A leucine with its backbone open to hydrogen bonding lies midway along a greasy strand of FlgC, a flagellar basal-body rod protein from Planctomycetota. That strand, its neighbors and a nearby helix form the site for a nanobody. All structures and binding effects here are computed, and none has been measured.

The target sequence: MDPIEISAAGLRAQRARMDLIAANLANGDTTSARTEVRDGEVRHVPFRRKLAVLLEGAGGLPVVTVVEDRSEFRAESRPGHPHASAAGTVLFPNVDPMVEMVDMMAASRAYEANLTAVEVAKSMHQSALRILG

The starting nanobody: QVQLQESGGGLVQAGGSLRLSCAASGSIFSNDLMGWYRQAPGKEREFVATITYDGDTFYADSVKGRFTISRDNAKNTVYLQMNSLKPEDTAVYYCAVIRVGRSGFTDYQPYWGQGTQVTVSS

Predicted structure:
Amino acid sequence: MDPIEISAAGLRAQRARMDLIAANLANGDTTSARTEVRDGEVRHVPFRRKLAVLLEGAGGLPVVTVVEDRSEFRAESRPGHPHASAAGTVLFPNVDPMVEMVDMMAASRAYEANLTAVEVAKSMHQSALRILG
Amino acid sequence: QVQLQESGGGLVQAGGSLRLSCAASGSIFSNDLMGWYRQAPGKEREFVATITYDGDTFYADSVKGRFTISRDNAKNTVYLQMNSLKPEDTAVYYCAVIRVGRSGFTDYQPYWGQGTQVTVSS
Repeated sequence: MDPIEISAAGLRAQRARMDLIAANLANGDTTSARTEVRDGEVRHVPFRRKLAVLLEGAGGLPVVTVVEDRSEFRAESRPGHPHASAAGTVLFPNVDPMVEMVDMMAASRAYEANLTAVEVAKSMHQSALRILG
Repeated sequence: QVQLQESGGGLVQAGGSLRLSCAASGSIFSNDLMGWYRQAPGKEREFVATITYDGDTFYADSVKGRFTISRDNAKNTVYLQMNSLKPEDTAVYYCAVIRVGRSGFTDYQPYWGQGTQVTVSS
């Protein structure tokens, strides 16, 4: 496997991860991402937290999949809220901004590490071409 | 804590079809991925397919268009329909439950079945 290809795959994986974290943060208060009809009542379903999962792929290349975090939504009493149920309860996304920010920091560090590795691999490749030339 | 029972492996001629099944028991969470990996003699175990609770599927390039993964959440069972089989598909196929941690990405714990042999003769 070409070292540049490995590091570039890592950059793409970390970028996909960061994009999902950013979407989670941006939608932390999105109380209606879709609606359902249950027992004749329209219910608002909030944004659900998303996660990137990096699985081992064939030939050592990663497979990035996206899963929904199936933890419970946060329920709050907010009578009069446009998305409140008949009982006055609003469901909020299962997004904790502190968790997302910590995950973003980790993803950013890994992105920077892959970028540095690409730069080193490119420098080594260019030096090898100069030797041959 | 997670037990996996594969079935459906066997010997088949090239161009043929097989359907693998795997029933999962024990503590199964709704955010667990279910899937299939395979290991040919002398090779590393490789990803074949996964499926989310909501039915989203992901495939290795080598099997796209030939294999179909599906999941029955009521039975905690995952299936792999393998069509247009090739000798290169010969491997031990492992059922997997992949428990994704809170952070995702590499924060997960795989649980493996004992494997079922698939042999594709020319």

Residues are numbered sequentially along each chain, without an antibody numbering scheme. Each trial changes the parent, meaning the best design so far.

The first trial puts isoleucine in place of Leu33 in CDR1 and arginine in place of Ser103 in CDR3. The leucine rests on the target's Val67, and the serine hydrogen-bonds to the target's Asp103. The model expects binding to rise, and this variant becomes the parent. Ile33 reaches FlgC's Val53, Leu55 and Val67, while Arg103 only grazes its Leu51. Broader hydrophobic packing is a plausible cause, though the two changes are not separated.

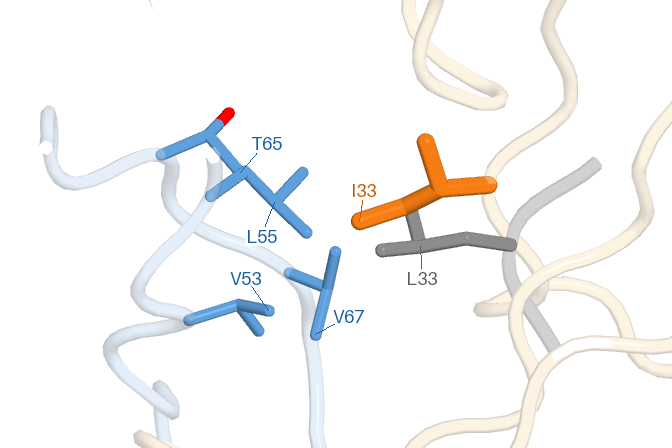
Isoleucine in place of Leu33 beside Val53, Leu55 and Val67, with the old side chain gray, the new one orange and target residues blue. Only one of the repeated predictions is pictured each time, with dashes for its possible hydrogen bonds; the text goes by what most predictions agree on, which may be fewer bonds.

Next comes serine in place of Asp56, a CDR2 residue with no lasting target contact. Predicted binding is essentially unaffected, and the parent stays. The serine finds no partner either, so this charge probably matters little.

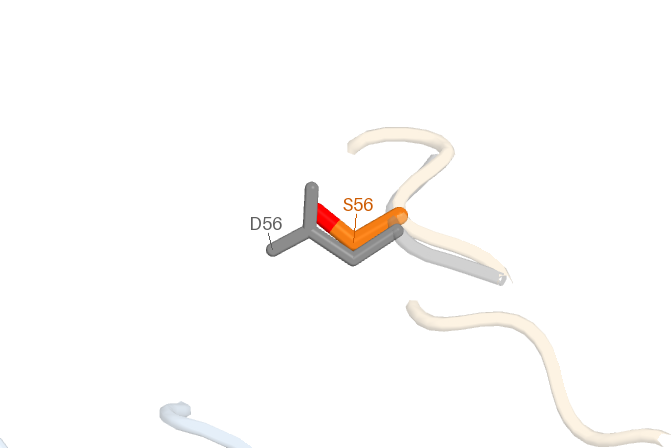
Serine in place of Asp56, with no target residue near enough to draw.

In CDR3, arginines go in place of Gly104 and Tyr108. The glycine skims the target's Leu51 and Ala52; the tyrosine lies on its Val53 and Leu55 and hydrogen-bonds to its Leu54 backbone. Modelled binding seems far weaker than the parent's. No reliable pose emerges, so one can only suspect that two long, charged side chains fit this greasy strand poorly.

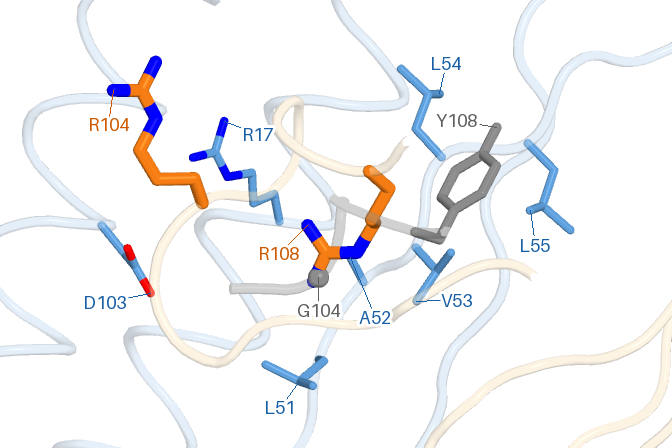
Arginines in place of Gly104 and Tyr108, near the target's Arg17 and Leu51 through Leu55.

Another trial tests methionine alone in place of Tyr108, the residue spanning FlgC's Val53 through Leu55. The model expects binding to hold, and the parent is retained. Methionine keeps only the Val53 contact, which suggests that the ring and its hydrogen bond are not essential.

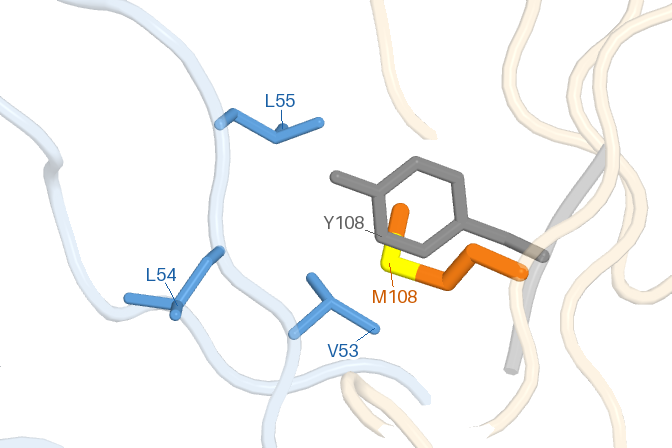
Methionine in place of Tyr108, by the target's Val53, Leu54 and Leu55.

Leucine now returns in place of Ile33 and serine in place of Arg103, with asparagine in place of Phe58 in CDR2. Ile33 covers three hydrophobic target residues, Arg103 grazes one, and Phe58 lies against the target's Val63 and Thr65. Predicted binding suffers greatly. Leu33 retains only FlgC's Val67, Asn58 hardly reaches the phenylalanine's partners, and Ser103 regains its hydrogen bond. Thinner packing may be responsible, but this trial cannot say where.

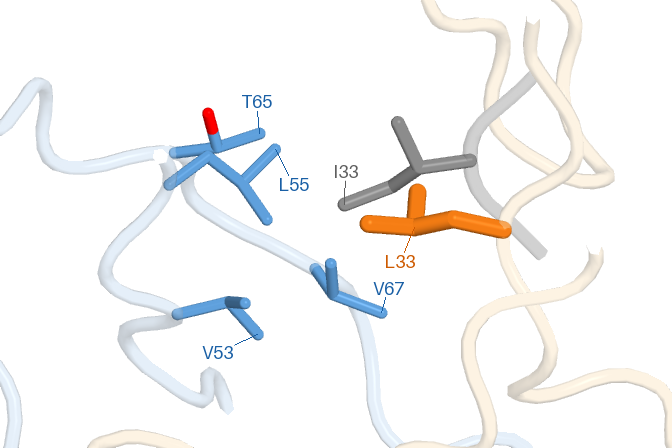
Leucine in place of Ile33, near the target's Val53, Leu55, Thr65 and Val67.

The next variant has leucine in place of Thr52 in CDR2, isoleucine in place of Gly104 and phenylalanine in place of Tyr108. The first two barely meet the target's Thr65 and its Leu51 and Ala52, respectively, while the tyrosine grips the strand. Computed binding seems far below the parent's. Leu52 gains FlgC's Thr65 and Val67, and Ile104 presses on its Arg17, Ile21, Leu51 and Asp103, but Phe108 nearly lets go and Ile33 loses Val67. The added bulk may displace the binder.

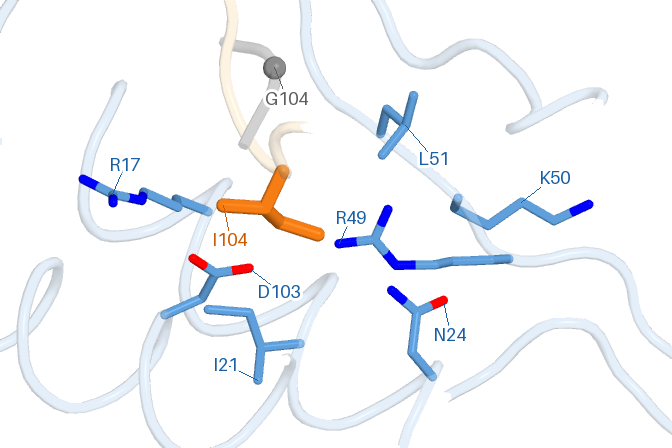
Isoleucine in place of Gly104 near the target's Arg17, Ile21 and Leu51, with the old binder laid onto the new pose.

Asparagine in place of Phe58 is then tried alone, replacing the ring that rests on the target's Val63 and Thr65. The model expects binding to rise, and this becomes the parent. Asn58 hydrogen-bonds to the backbone of FlgC's Glu56, apparently a good exchange for the ring's packing. The earlier loss with this asparagine therefore points to the accompanying reversions at binder positions 33 and 103.

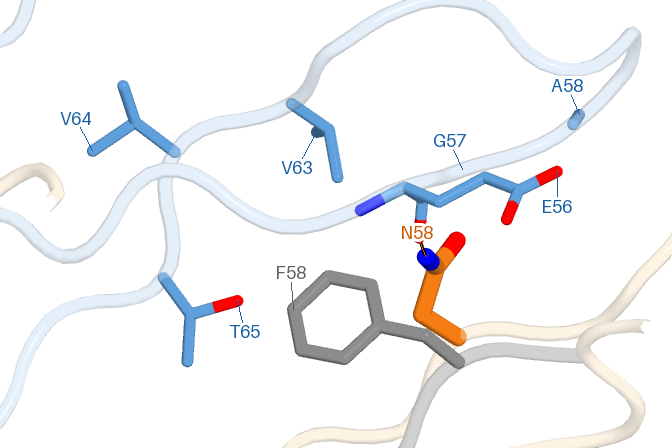
Asparagine in place of Phe58, near the target's Glu56, Val63 and Thr65.

Serine in place of Phe105 comes with tryptophan in place of Tyr108 on the strand. Phe105 bridges the target's helix, at Gln14 and Arg17, and its strand, where it both packs against and pairs backbones with Ala52 and Leu54. Predicted binding suffers badly. Trp108 keeps the tyrosine's packing but not its hydrogen bond. Ser105 hydrogen-bonds to FlgC's Arg17 but loses Gln14 and the Leu54 backbone pairing, and is probably too small to fill the gap.

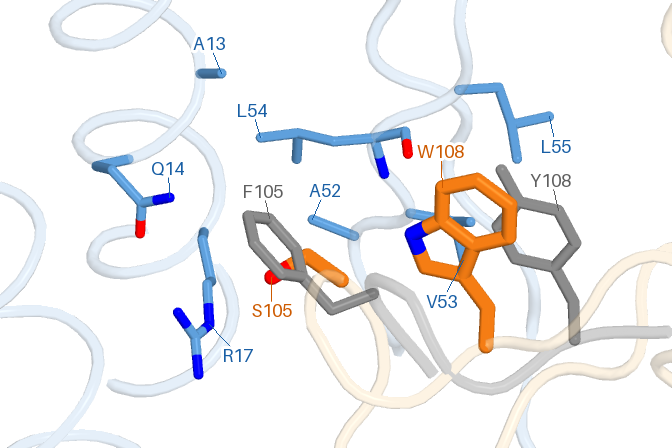
Serine in place of Phe105 and tryptophan in place of Tyr108, by the target's Gln14, Arg17 and Ala52 through Leu55.

Three serines follow, in place of Phe29, Asn31 and Arg103. In CDR1, Phe29 leans on the target's Arg70, and Asn31 touches its Val67, Arg70 and Glu68 backbone. Arg103 brushes the target's Leu51 and Asp103. Modelled binding seems far lower than the parent's. Ser29 has no stable contact, while the other two make hydrogen bonds, Ser31 to FlgC's Glu68 and Arg70 backbone and Ser103 to its Asp103. These apparently cannot replace the lost packing.

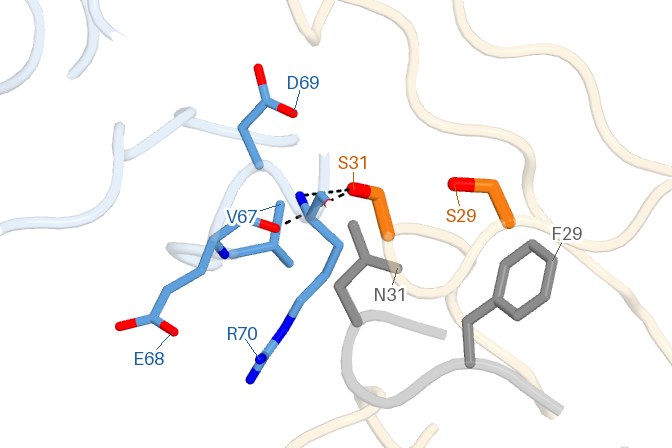
Serines in place of Phe29 and Asn31, near the target's Val67 through Arg70.

Within CDR3, asparagine goes in place of Arg102, and arginines in place of Tyr108 and Pro110. Arg102 makes a backbone hydrogen bond to the target's Arg49, Tyr108 holds the strand, and Pro110 has no steady partner. The model expects binding to hold, so none is carried forward. Asn102 preserves the backbone bond, and Arg108 keeps FlgC's Val53 and Leu54. Arg110 forms a salt bridge with the target's Glu56, which framework Tyr37 now also engages. Gains and losses may cancel. Arg108 being tolerable here casts suspicion on Arg104 in the earlier pair.

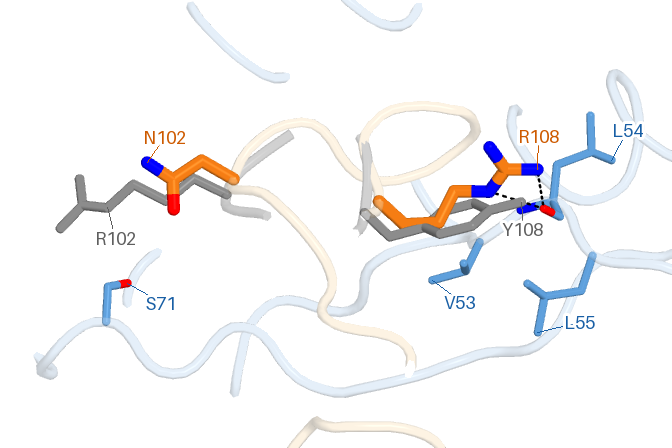
Asparagine in place of Arg102 and arginine in place of Tyr108, with the target's Val53 through Leu55 and Ser71.

Tyrosine in place of Phe29 is combined with glutamine in place of Ile98 and proline in place of Arg103. The old residues meet the target's Arg70, meet its Leu55, and brush its Leu51 and Asp103, respectively. Predicted binding suffers severely, and no trustworthy pose remains. A polar group against the leucine or a proline constraining CDR3 could each be the cause.

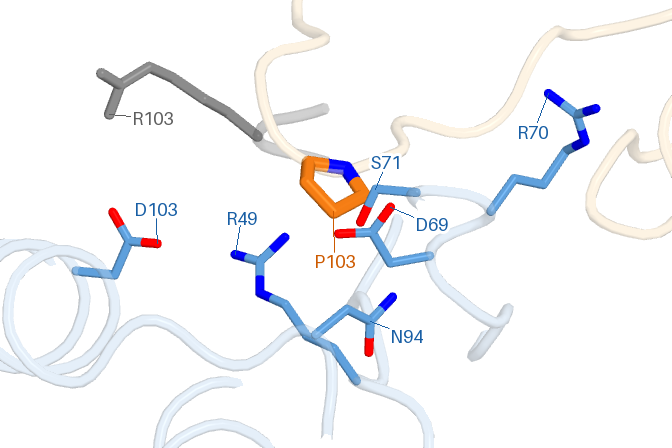
Proline in place of Arg103 near the target's Arg49, Arg70 and Asp103, with the variant laid onto the earlier design's pose.

Leucines then go in place of Phe29 and Ser30, which respectively rest on and graze the target's Arg70, with phenylalanine in place of the lightly engaged Arg103. Computed binding seems lower than the parent's. Leu30 takes over Arg70 as Leu29 comes away, and Phe103 settles on FlgC's Val99 and Asp103. The binder's Asn31 loses its former contacts, so a shift in CDR1 may outweigh the new packing.

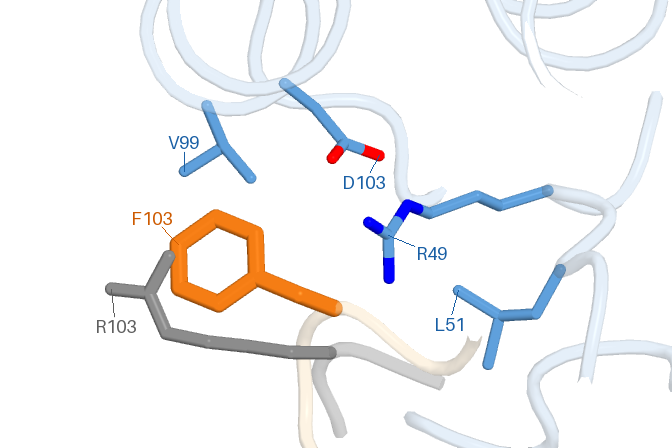
Phenylalanine in place of Arg103, near the target's Leu51, Val99 and Asp103.

A single change puts tyrosine in place of Arg102, whose contact is the backbone bond to the target's Arg49. The model expects binding to fall. Tyrosine keeps that bond and adds packing on FlgC's Arg49 and Val99, but the binder's Asn31 and Val100 both lose contacts. Accommodating the ring may disturb the fit elsewhere.

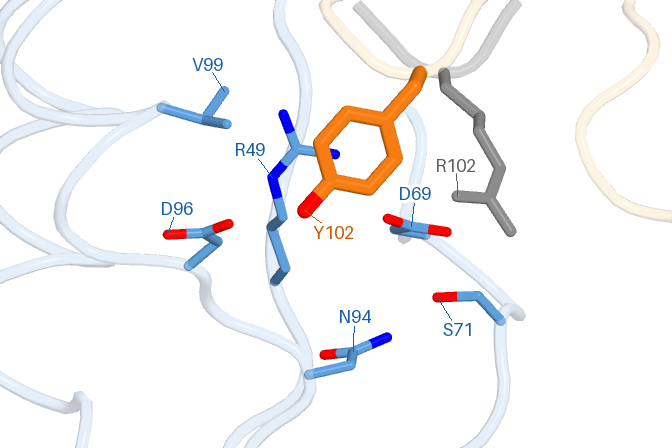
Tyrosine in place of Arg102, near the target's Arg49, Asp96 and Val99.

Serine in place of Gly101, which skims the target's Leu51, accompanies leucine in place of Phe105, the bridge between helix and strand. Predicted binding suffers greatly. Ser101 touches as little as the glycine, while Leu105 keeps only FlgC's Arg17 and loses both backbone pairings. Hydrophobicity alone seems insufficient at 105, although the serine may also strain the loop.

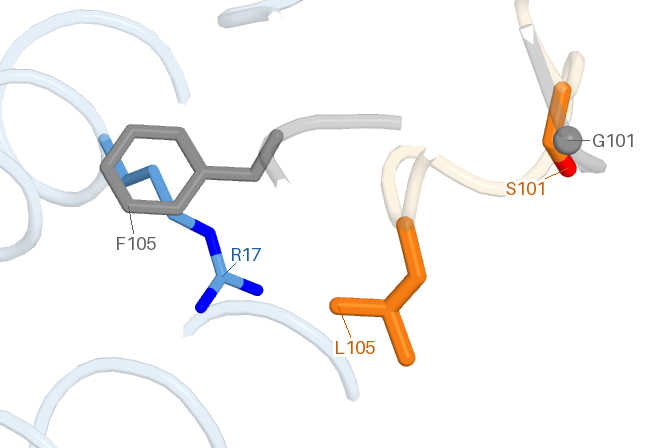
Leucine in place of Phe105 and serine in place of Gly101, with the target's Arg17 and the old binder laid onto the new pose.

The next trial puts isoleucine in place of Asn58, leucine in place of Tyr59 and arginine in place of Pro110. Asn58 bonds to the target's Glu56 backbone, Tyr59 brushes its Gly57 and Ala58, and Pro110 is unengaged. Modelled binding seems stronger than the parent's, and all three are carried forward. Ile58 packs against FlgC's Gly57, while Leu59 remains peripheral. Arg110 and Tyr37 again engage the target's Glu56, and framework Asp61 pairs backbones with its Ala58. Pairing the acidic side chain plausibly helps, but no change is isolated.

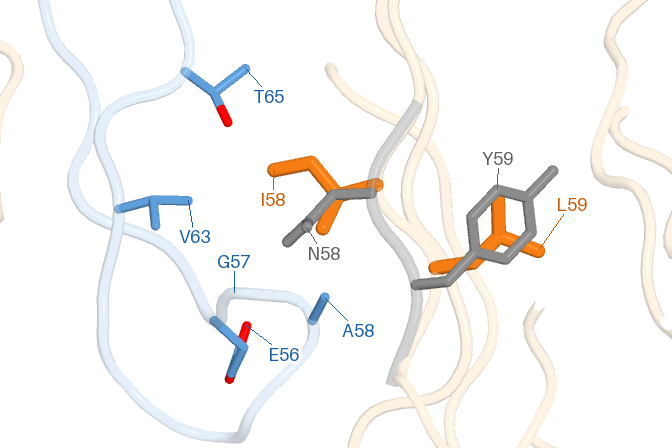
Isoleucine in place of Asn58 and leucine in place of Tyr59, near the target's Glu56, Gly57 and Ala58.

Glycine goes in place of Val100, a CDR3 residue that sits against the target's Val53 and Val67. The model expects binding to fall steeply and finds no dependable pose. Removing the side chain probably leaves a hole in the hydrophobic center and loosens the loop.

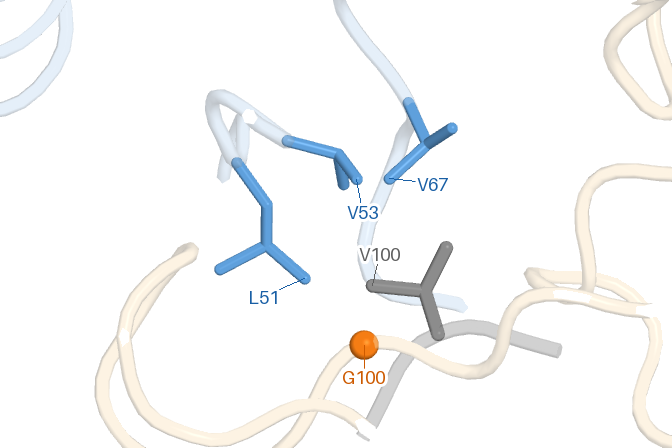
Glycine in place of Val100, near the target's Leu51, Val53 and Val67.

Glutamine in place of Phe29, on the target's Arg70, is paired with tryptophan in place of Phe105, on its Gln14, Arg17 and Leu54. Predicted binding suffers. Trp105 keeps both backbone pairings and extends to FlgC's Ala13 and Val64, whereas Gln29 makes no lasting contact. The loss at 29 may dominate, or the larger ring may shift the binder.

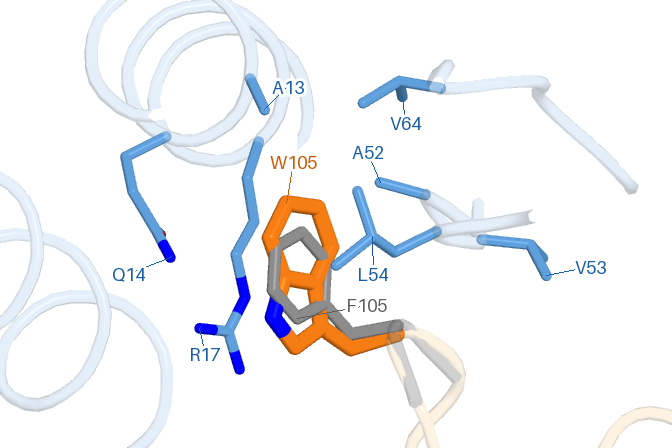
Tryptophan in place of Phe105, among the target's Ala13, Gln14, Arg17, Leu54 and Val64.

Asparagine in place of Gly104 comes with alanine in place of Phe105 and phenylalanine in place of Tyr108. The glycine skims the target's strand, Phe105 links it to the helix, and the tyrosine packs and hydrogen-bonds along it. Computed binding seems far below the parent's. Asn104 makes only glancing contacts, and Phe108 packs without the hydrogen bond. Ala105 keeps just FlgC's Arg17 and the Leu54 backbone pairing, so the missing ring is a likely contributor.

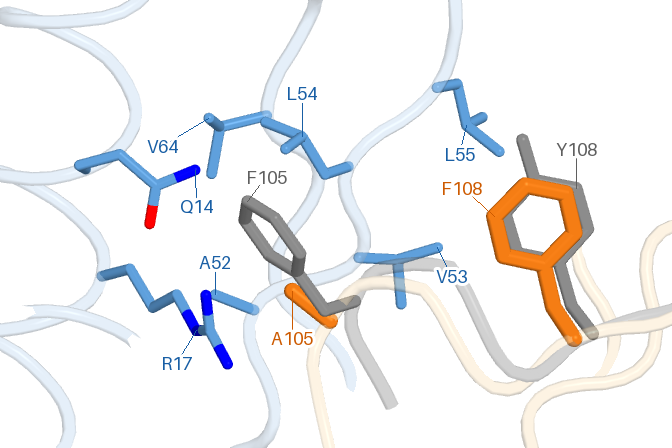
Alanine in place of Phe105 and phenylalanine in place of Tyr108, by the target's Gln14, Arg17 and Ala52 through Leu55.

The best design overall carries Ile33, Ile58, Leu59, Arg103 and Arg110. It has a confidently modelled interface and is predicted to bind far better than the starting nanobody.

Its sequence: QVQLQESGGGLVQAGGSLRLSCAASGSIFSNDIMGWYRQAPGKEREFVATITYDGDTILADSVKGRFTISRDNAKNTVYLQMNSLKPEDTAVYYCAVIRVGRRGFTDYQRYWGQGTQVTVSS

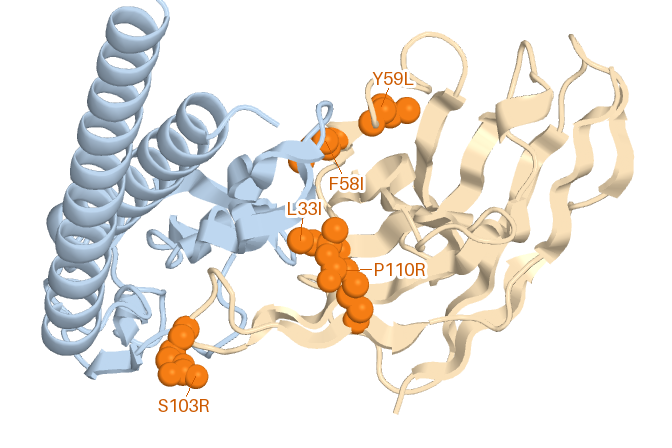
The whole final complex, with the target pale blue, the binder pale orange and the side chains that differ from the start as orange spheres.

The predictions favor a binder that covers FlgC's Val53, Leu55 and Val67 with branched hydrophobic side chains, here Ile33, Ile98 and Val100. They favor phenylalanine at binder position 105, bridging helix and strand while its backbone pairs with the target's Ala52 and Leu54. At the edges, they favor Phe29 and Asn31 by the target's Arg70, and Arg110 with Tyr37 at its Glu56. Binder position 58 does well with asparagine or, alongside other changes, isoleucine, and position 108 tolerates methionine.

The predictions argue against removing the side chain of Val100 or putting tyrosine at 102. Every variant that shrinks Phe105, enlarges Gly104 or replaces Phe29 or Arg103 is also expected to bind less well, though each carries other changes too. Throughout, extra contacts at one position are no guarantee of better predicted binding when established contacts slip elsewhere.